# Design review of a minibinder against a DUF4440 protein

The target is a DUF4440 domain-containing protein from Pseudomonadota.

Target sequence: MTTQKDIMELERRFWQAMVDMDVDTAISLLDRDSVSVSGGGIHAFTPDEYKAMALAGDGRITAFEFSDERVIFPTPDVAVASYRADQSFTVGGERHDMVVYDTTTWVRKNGAWVASAHTETPRQPAS

Starting binder sequence: HRKTLKEALLEVAEAYSEEQGAKPGDVYLSSMSHKLMFYYENGSDVGMEVNEALAKAREILAAQ

A model of the two together, with the target as the first chain:
């Protein structure tokens, strides 16, 4: 039986793959067709398209820490992970930090869990 | 005061302020799309390819 801890370990594997620039591990965790949603729109991609995106730019996630983790299982083969991520990233050689609230929908297909949908919402600035 | 790269990136983000209805407040890197995201004070965001955003920001820095 898959637990919340097991799903969050898959989430950590994906984020650690981004930190490590391990694109092969990252795409091994993706569905054949995935979507990412933010305030900026909806982006659908295949694993090959993700690989091209991940390798194209000078931006990389360099560190992360998850908190406020919650996973629900609408069915035994579908998991929705939600969490706060304190991300660190570099762009143009300069480091930045940001807090995002994310979800990832994981689906079990042929005995393996793959990520099919992801949402990302930055924490509102303090006013 | 000389502009930082972040300040220049926020200036690049100003190009979308009318459409978004707000001023830019921050930037972050999308974990899935790998785009640089311009995050506006009203909670919207706009993505741009990282190298495009850097090229535009570097033009701003060179002009100061």
């Amino acid at each position: 039986m898959t637990t919340q801890k097991d799903i969050m370990e898959l989430e950590r594997r994906f984020w650690q793959a981004m930190v490590d620039m391990d694109v092969d591990t990252a795409i091994s965790l993706l569905d054949r067709d995935s979507v990412s949603v933010s305030g900026g729109g909806i982006h659908a991609f295949t694993p090959d398209e993700y690989k091209a995106m991940a390798l194209a730019g000078d931006g990389r996630i360099t560190a992360f820490e998850f908190s406020d983790e919650r996973v629900i299982f609408p069915t035994p083969d579908v998991a929705v992970a939600s969490y706060r991520a304190d991300q660190s990233f570099t762009v143009g050689g300069e480091r930045h930090d940001m807090v995002v609230y994310d979800t990832t929908t994981w689906v079990r297909k042929n005995g393996a869990w793959v990520a099919s949908a992801h949402t990302e919402t930055p924490r509102q600035p303090a006013s | 005061h000389r502009k930082t790269l972040k300040e220049a990136l926020l200036e690049v983000a100003e190009a979308y302020s009318e459409e978004q209805g707000a001023k830019p407040g921050d930037v972050y890197l999308s974990s899935m799309s790998h785009k640089l995201m311009f995050y506006y004070e009203n909670g919207s965001d706009v993505g741009m390819e990282v190298n495009e955003a850097l090229a535009k920001a570097r033009e701003i820095l060179a002009a100061q």

All structures and outcomes described here are computed, with none measured in an experiment.

## The first helix, the central loop and its flanking strands

The first variant makes two changes to the starting binder, Leu5Lys in the first helix and Ser33Phe in the central loop, and predicted affinity falls sharply. Leu5 rests against target Gly92 and Glu94, while Ser33 only grazes target Met53. The variant cannot be placed reliably on the target, so neither the new charge nor the added bulk can be singled out. The starting design remains the template, the running best on which each variant is built.

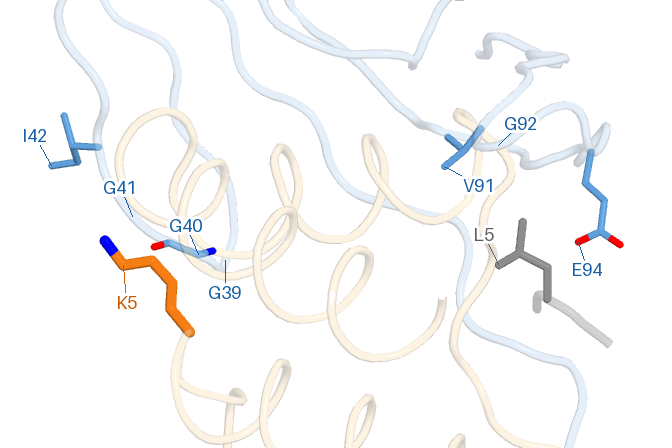
Leu5Lys, overlaid on the template's pose near target Val91, Gly92 and Glu94, with the old side chain gray, the new one orange and target residues blue. The close-ups each come from a single predicted structure, whose polar contacts are dashed; a bond that most other predictions lack is treated as absent in the text.

With Leu29Phe and His34Gly, on the strands either side of the loop, the modelled interaction gets weaker. Leu29 fits against target Gly59, Arg60, Ile61 and Phe89. His34 hydrogen-bonds to target Tyr50 and lies against Met53 and Ala54 of the same helix. A phenyl ring may crowd the first site and glycine would vacate the second, but the variant's pose is uncertain. Neither change is kept.

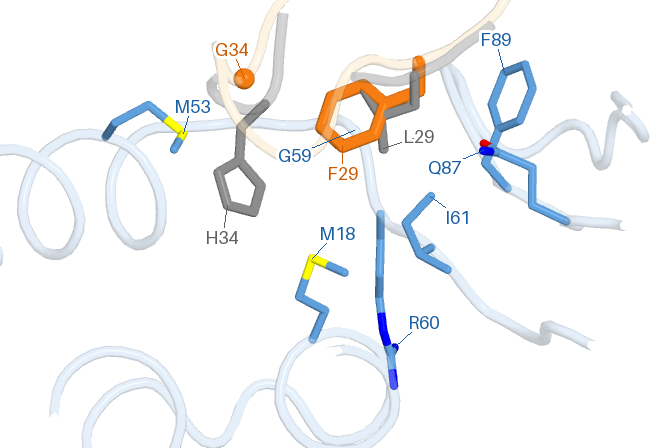
The Leu29Phe and His34Gly variant, with target Met53, Ile61 and Phe89.

## The third strand and the central loop

Asp45Glu lengthens an acidic side chain on the binder's third strand, and predicted affinity rises. Aspartate hydrogen-bonds to target Ser38 and the backbone of Gly39 and Gly40. Glutamate keeps only the bond to Gly39, but also reaches target Pro122. The added nonpolar contact may be worth more than the lost hydrogen bonds, which must compete with water. Glu45 enters the template.

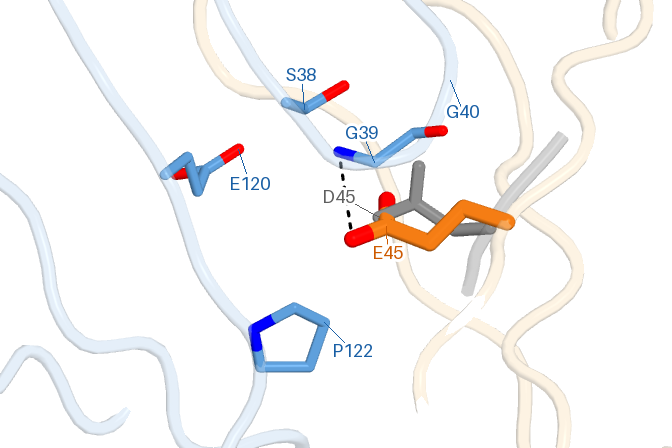
Asp45Glu beside target Ser38, Gly39, Gly40 and Pro122.

In the loop, Ser33Thr makes the modelled interaction stronger. Where serine only brushes target Met53, threonine settles against target His43, and binder Ser30 gains a hydrogen bond to target Glu120. The extra methyl group plausibly adds contact surface and steadies the loop while preserving the hydroxyl. Thr33 is carried forward.

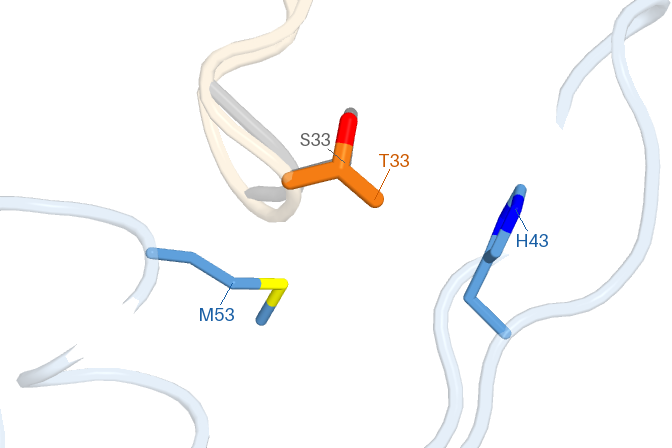
Ser33Thr with target His43 and Met53.

Glu45Leu removes the charge at the third-strand position and leaves predicted affinity about the same. Leucine loses the hydrogen bond to target Gly39 but still lies against that residue and Pro122. Binder Tyr28 also gains contacts with target Gln87 and Phe89 and a hydrogen bond to Glu120. The acid therefore looks dispensable, although these gains may mask a cost. The template keeps Glu45.

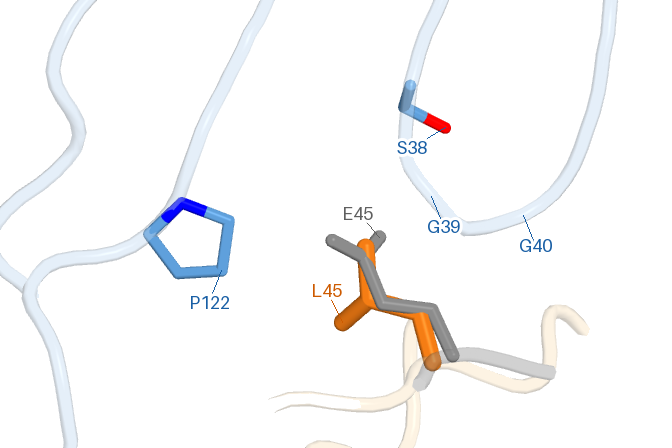
Glu45Leu near target Gly39, Gly40 and Pro122.

When Met32Tyr in the loop is paired with His34Gly, the modelled interaction gets much weaker. Tyrosine occupies methionine's site among target Phe14, Ser36, Phe45 and His118, and extends to target Leu30. Glycine gives up histidine's hold on target Tyr50, Met53 and Ala54, and binder Ser30 loses its bond to target Glu120. The rigid ring may fit less well than flexible methionine, but its effect cannot be separated from the loss of His34. Both changes are dropped.

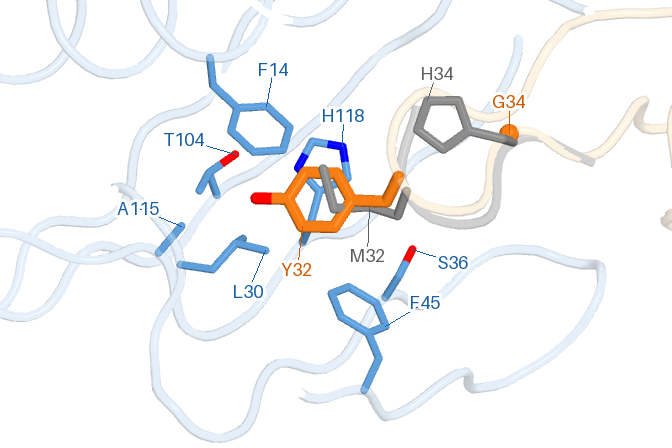
The Met32Tyr and His34Gly variant, with target Phe14, Leu30, Phe45 and His118.

## The strands and loop against the target's sheet

Predicted affinity rises with Val27Ile, on the binder's first strand. Valine hardly reaches target Phe89 and Met98, whereas isoleucine sits against Phe89 and His96. Both residues are beta-branched and suit a strand, so the benefit probably comes from the extra carbon closing a gap to the target's rings. Ile27 joins the template.

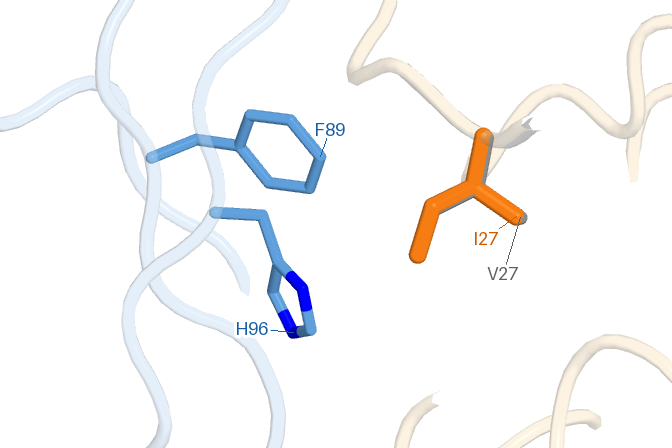
Val27Ile beside target Phe89 and His96.

The next variant combines Leu29Ile with Met32Lys, and predicted affinity falls steeply. Residue 29 leaves its site by target Ile61 and Phe89, loses its backbone hydrogen bond to Gln87 and touches Met53 instead. Lys32 abandons methionine's aromatic surroundings and only skims target Glu120. Binder Lys6, Ser30 and Tyr39 lose hydrogen bonds too, suggesting that the whole binder shifts. The cost of burying a charge is a plausible cause, though the altered branching at 29 may contribute. The template is unchanged.

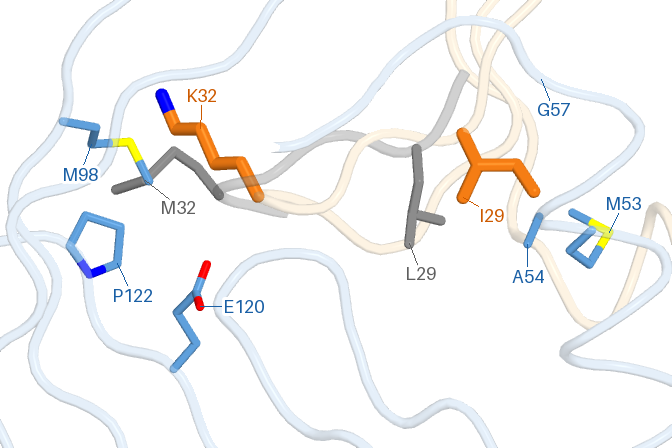
Leu29Ile and Met32Lys, with the template overlaid on the new pose near target Met53 and Glu120.

Glu45His puts a ring on the third strand, and the modelled interaction becomes far weaker. Histidine still meets target Gly39 and Pro122 but lacks glutamate's hydrogen bond, while binder Tyr28 and Tyr39 gain bonds to target Glu120 and Gln124, respectively. Leucine loses the same bond without penalty, so the contacts do not explain this result. Glu45 stays.

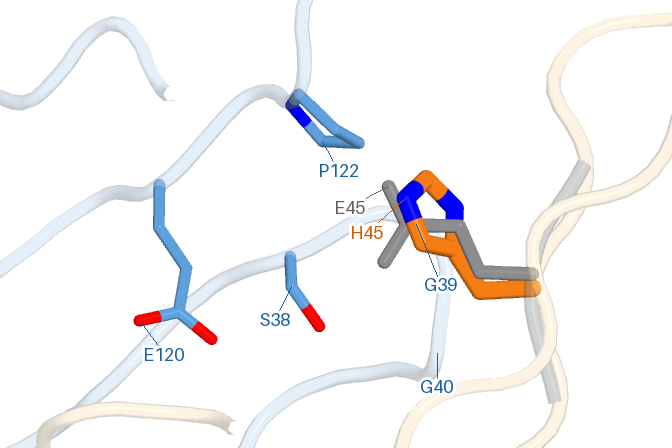
Glu45His near target Gly39, Glu120 and Pro122.

After Ile27Arg on the first strand, predicted affinity is essentially level. Arginine gives up target Phe89 but stays against His96 and hydrogen-bonds to it. Among several shifts elsewhere, binder Leu36 picks up target Phe89 and Val91, and binder Tyr39 loses its bond to target Pro122. Isoleucine and arginine both reach His96 and valine does not, which suggests that reach matters here. Ile27 is retained.

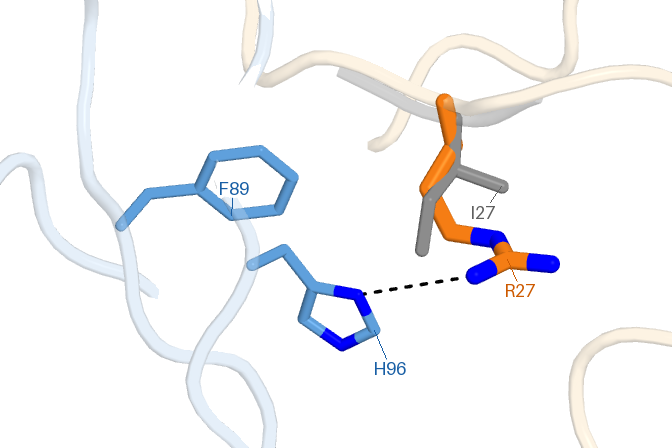
Ile27Arg with target Phe89 and His96.

Ser31Leu, in the loop, makes little difference to the modelled interaction. Serine touches target Trp15 and Met18 and hydrogen-bonds to His118 and Glu120. Leucine forfeits the side-chain bonds but keeps the backbone bond to Glu120, adding contact with target Phe14 and a backbone bond to Tyr50. Nonpolar burial appears to offset the polar losses, along with some contacts lost by binder Tyr39. The template keeps Ser31.

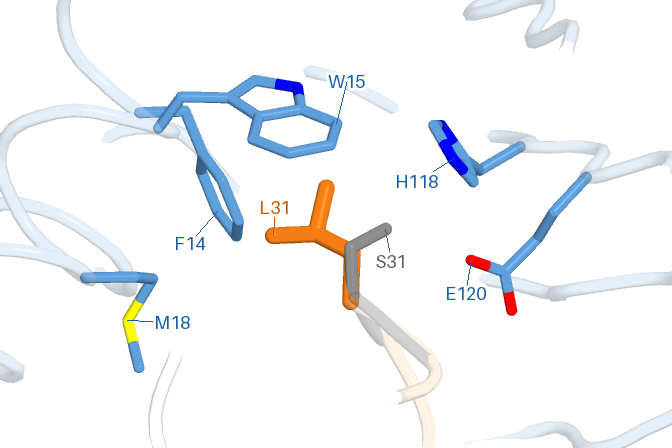
Ser31Leu among target Phe14, Trp15, Met18, His118 and Glu120.

Leu36Ala on the second strand comes with the reversal Glu45Asp, and predicted affinity falls a long way. Alanine loses leucine's faint contact with target Phe89 and Val91, and binder Val50 also parts from Val91. Aspartate recovers its hydrogen bonds around target Gly39 but no longer reaches Pro122. The earlier comparison at 45 suggests that aspartate accounts for some of the loss, and Leu36 may also support neighboring binder residues. Neither change is adopted.

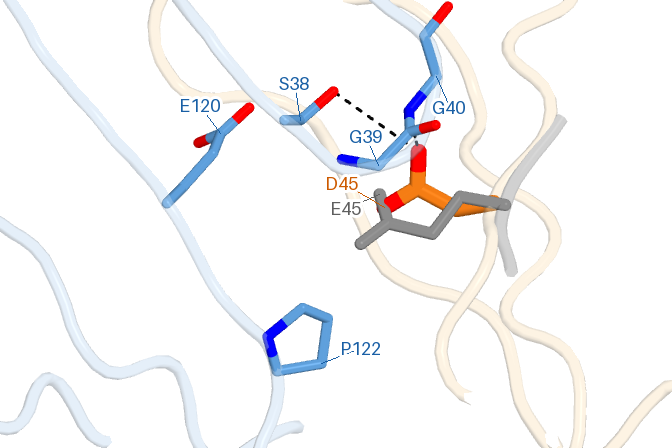
Glu45Asp beside target Ser38, Gly39, Gly40 and Pro122.

The modelled interaction weakens with Tyr28His on the first strand. Both rings touch target Met98, Val100, Glu120 and Pro122, so no lost partner accounts for the difference. The smaller, more polar imidazole may cover this largely nonpolar patch less well. Tyr28 remains.

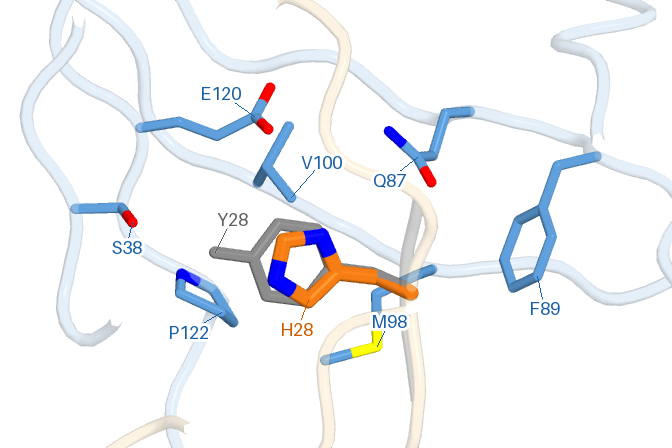
Tyr28His with target Met98, Val100, Glu120 and Pro122.

Tyr39Phe removes a hydroxyl from the second strand, and predicted affinity holds roughly steady. The ring still lies along target Met98 and the stretch from Pro122 to Pro125. Only the hydrogen bond to the Pro122 backbone disappears, implying that it contributes little overall. The template continues with Tyr39.

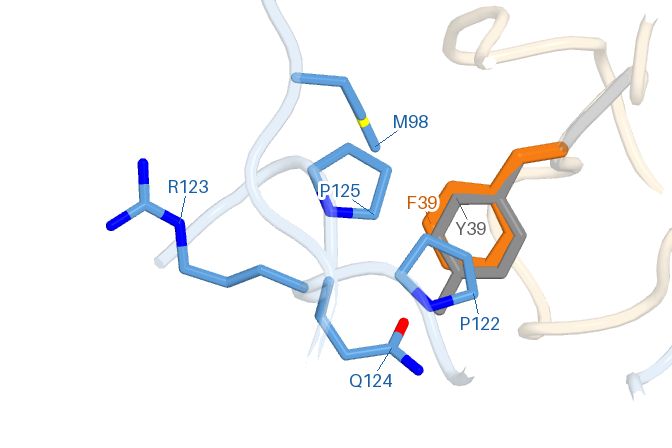
Tyr39Phe alongside target Met98 and Pro122 through Pro125.

## The second helix and the first two strands

With Tyr28Asn on the first strand and Asn51Leu on the second helix, the modelled interaction gets much weaker. Asparagine removes the ring that covers target Met98, Val100 and Pro122, and leucine cannot reproduce Asn51's hydrogen bond to the backbone of target Asp58. No dependable pose emerges, so the new contacts are unknown. The result is consistent with a need for a large ring at 28, but either change could be responsible. Both are set aside.

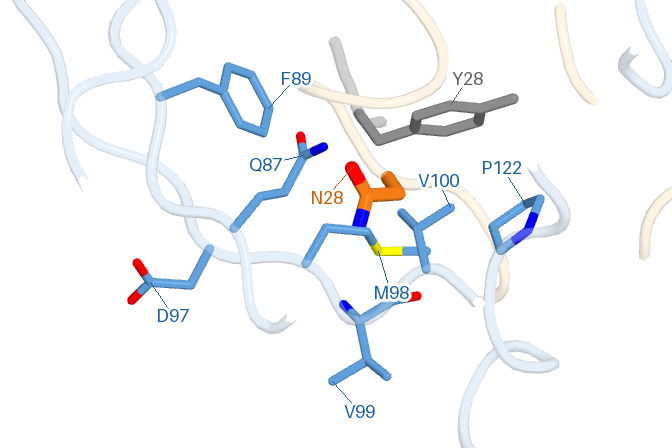
Tyr28Asn, overlaid on the template's pose near target Phe89, Met98, Val100 and Pro122.

Val50Ser and Leu54Lys make the second helix more polar, with no appreciable change in predicted affinity. Both original side chains touch target Val91, and neither replacement does. Instead, serine hydrogen-bonds to the backbone of target Asp58 and Gly59, and lysine forms a salt bridge with Asp58. Binder Leu36 gains contact with target Phe89, while binder Ser30 loses its bond to Glu120. The gains and losses seem to balance, and the template keeps Val50 and Leu54.

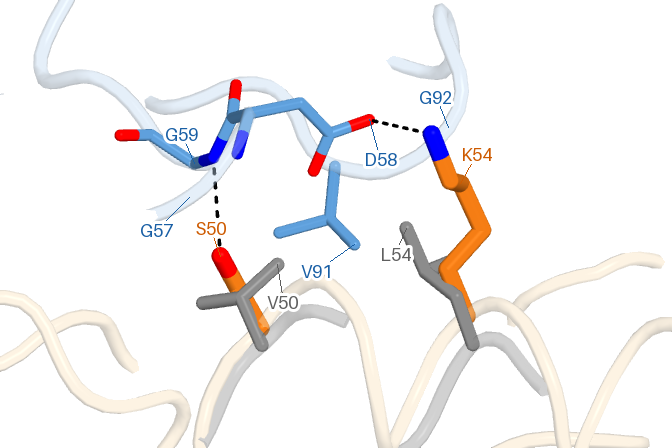
Val50Ser and Leu54Lys near target Asp58, Gly59, Val91 and Gly92.

Gly25Val on the first strand is paired with Tyr39Ile on the second, and predicted affinity rises. Glycine has no lasting contact with the target, whereas valine reaches Pro125. Isoleucine retains target Met98, Pro122 and Pro125 but gives up Arg123, Gln124 and tyrosine's hydrogen bond, and binder Val50 slips away from target Val91. The beta-branched residues may stabilize their strands while presenting nonpolar surface to the prolines, although neither is tested alone. Both enter the template.

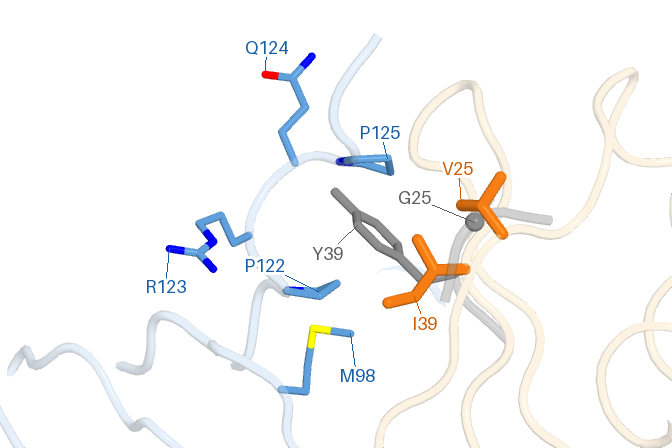
Gly25Val and Tyr39Ile with target Met98, Pro122 and Pro125.

## The whole interface

The best design overall carries Gly25Val, Val27Ile, Ser33Thr, Tyr39Ile and Asp45Glu. Its modelled interaction is far stronger than that of the starting design, and its interface is predicted with confidence.

Final binder sequence: HRKTLKEALLEVAEAYSEEQGAKPVDIYLSSMTHKLMFIYENGSEVGMEVNEALAKAREILAAQ

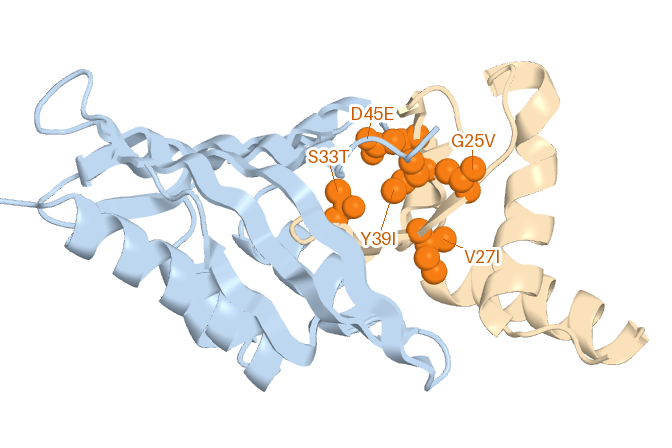
The final complex, with the target pale blue, the binder pale orange and side chains that differ from the start as orange spheres.

The predictions favor an interface built around the binder's first strand and central loop. Tyr28 provides a broad ring over target Met98, Val100 and Pro122. Leu29 fits by target Ile61 and Phe89, flexible Met32 sits among target Phe14, Phe45 and His118, and His34 bonds to target Tyr50. All are best preserved, although the evidence for positions 29, 32 and 34 comes only from paired changes.

Around this core, the predictions favor modest extra reach: threonine at binder position 33 toward target His43, isoleucine or arginine at 27 toward target His96, and glutamate or leucine at 45 toward target Pro122. Valine at 25 and isoleucine at 39 are favored as a pair. Binder position 31 accepts serine or leucine, and positions 50 and 54 together accept either nonpolar residues or polar partners for target Asp58.

The predictions argue against histidine at binder position 28 or 45, and against the shorter aspartate at 45. With less certainty, because each comes with another change, they also disfavor lysine at 5, asparagine at 28, phenylalanine or isoleucine at 29, lysine or tyrosine at 32, phenylalanine at 33, glycine at 34, alanine at 36 and leucine at 51. Overall, predicted affinity seems to depend more on side-chain length and shape than on additional hydrogen bonds.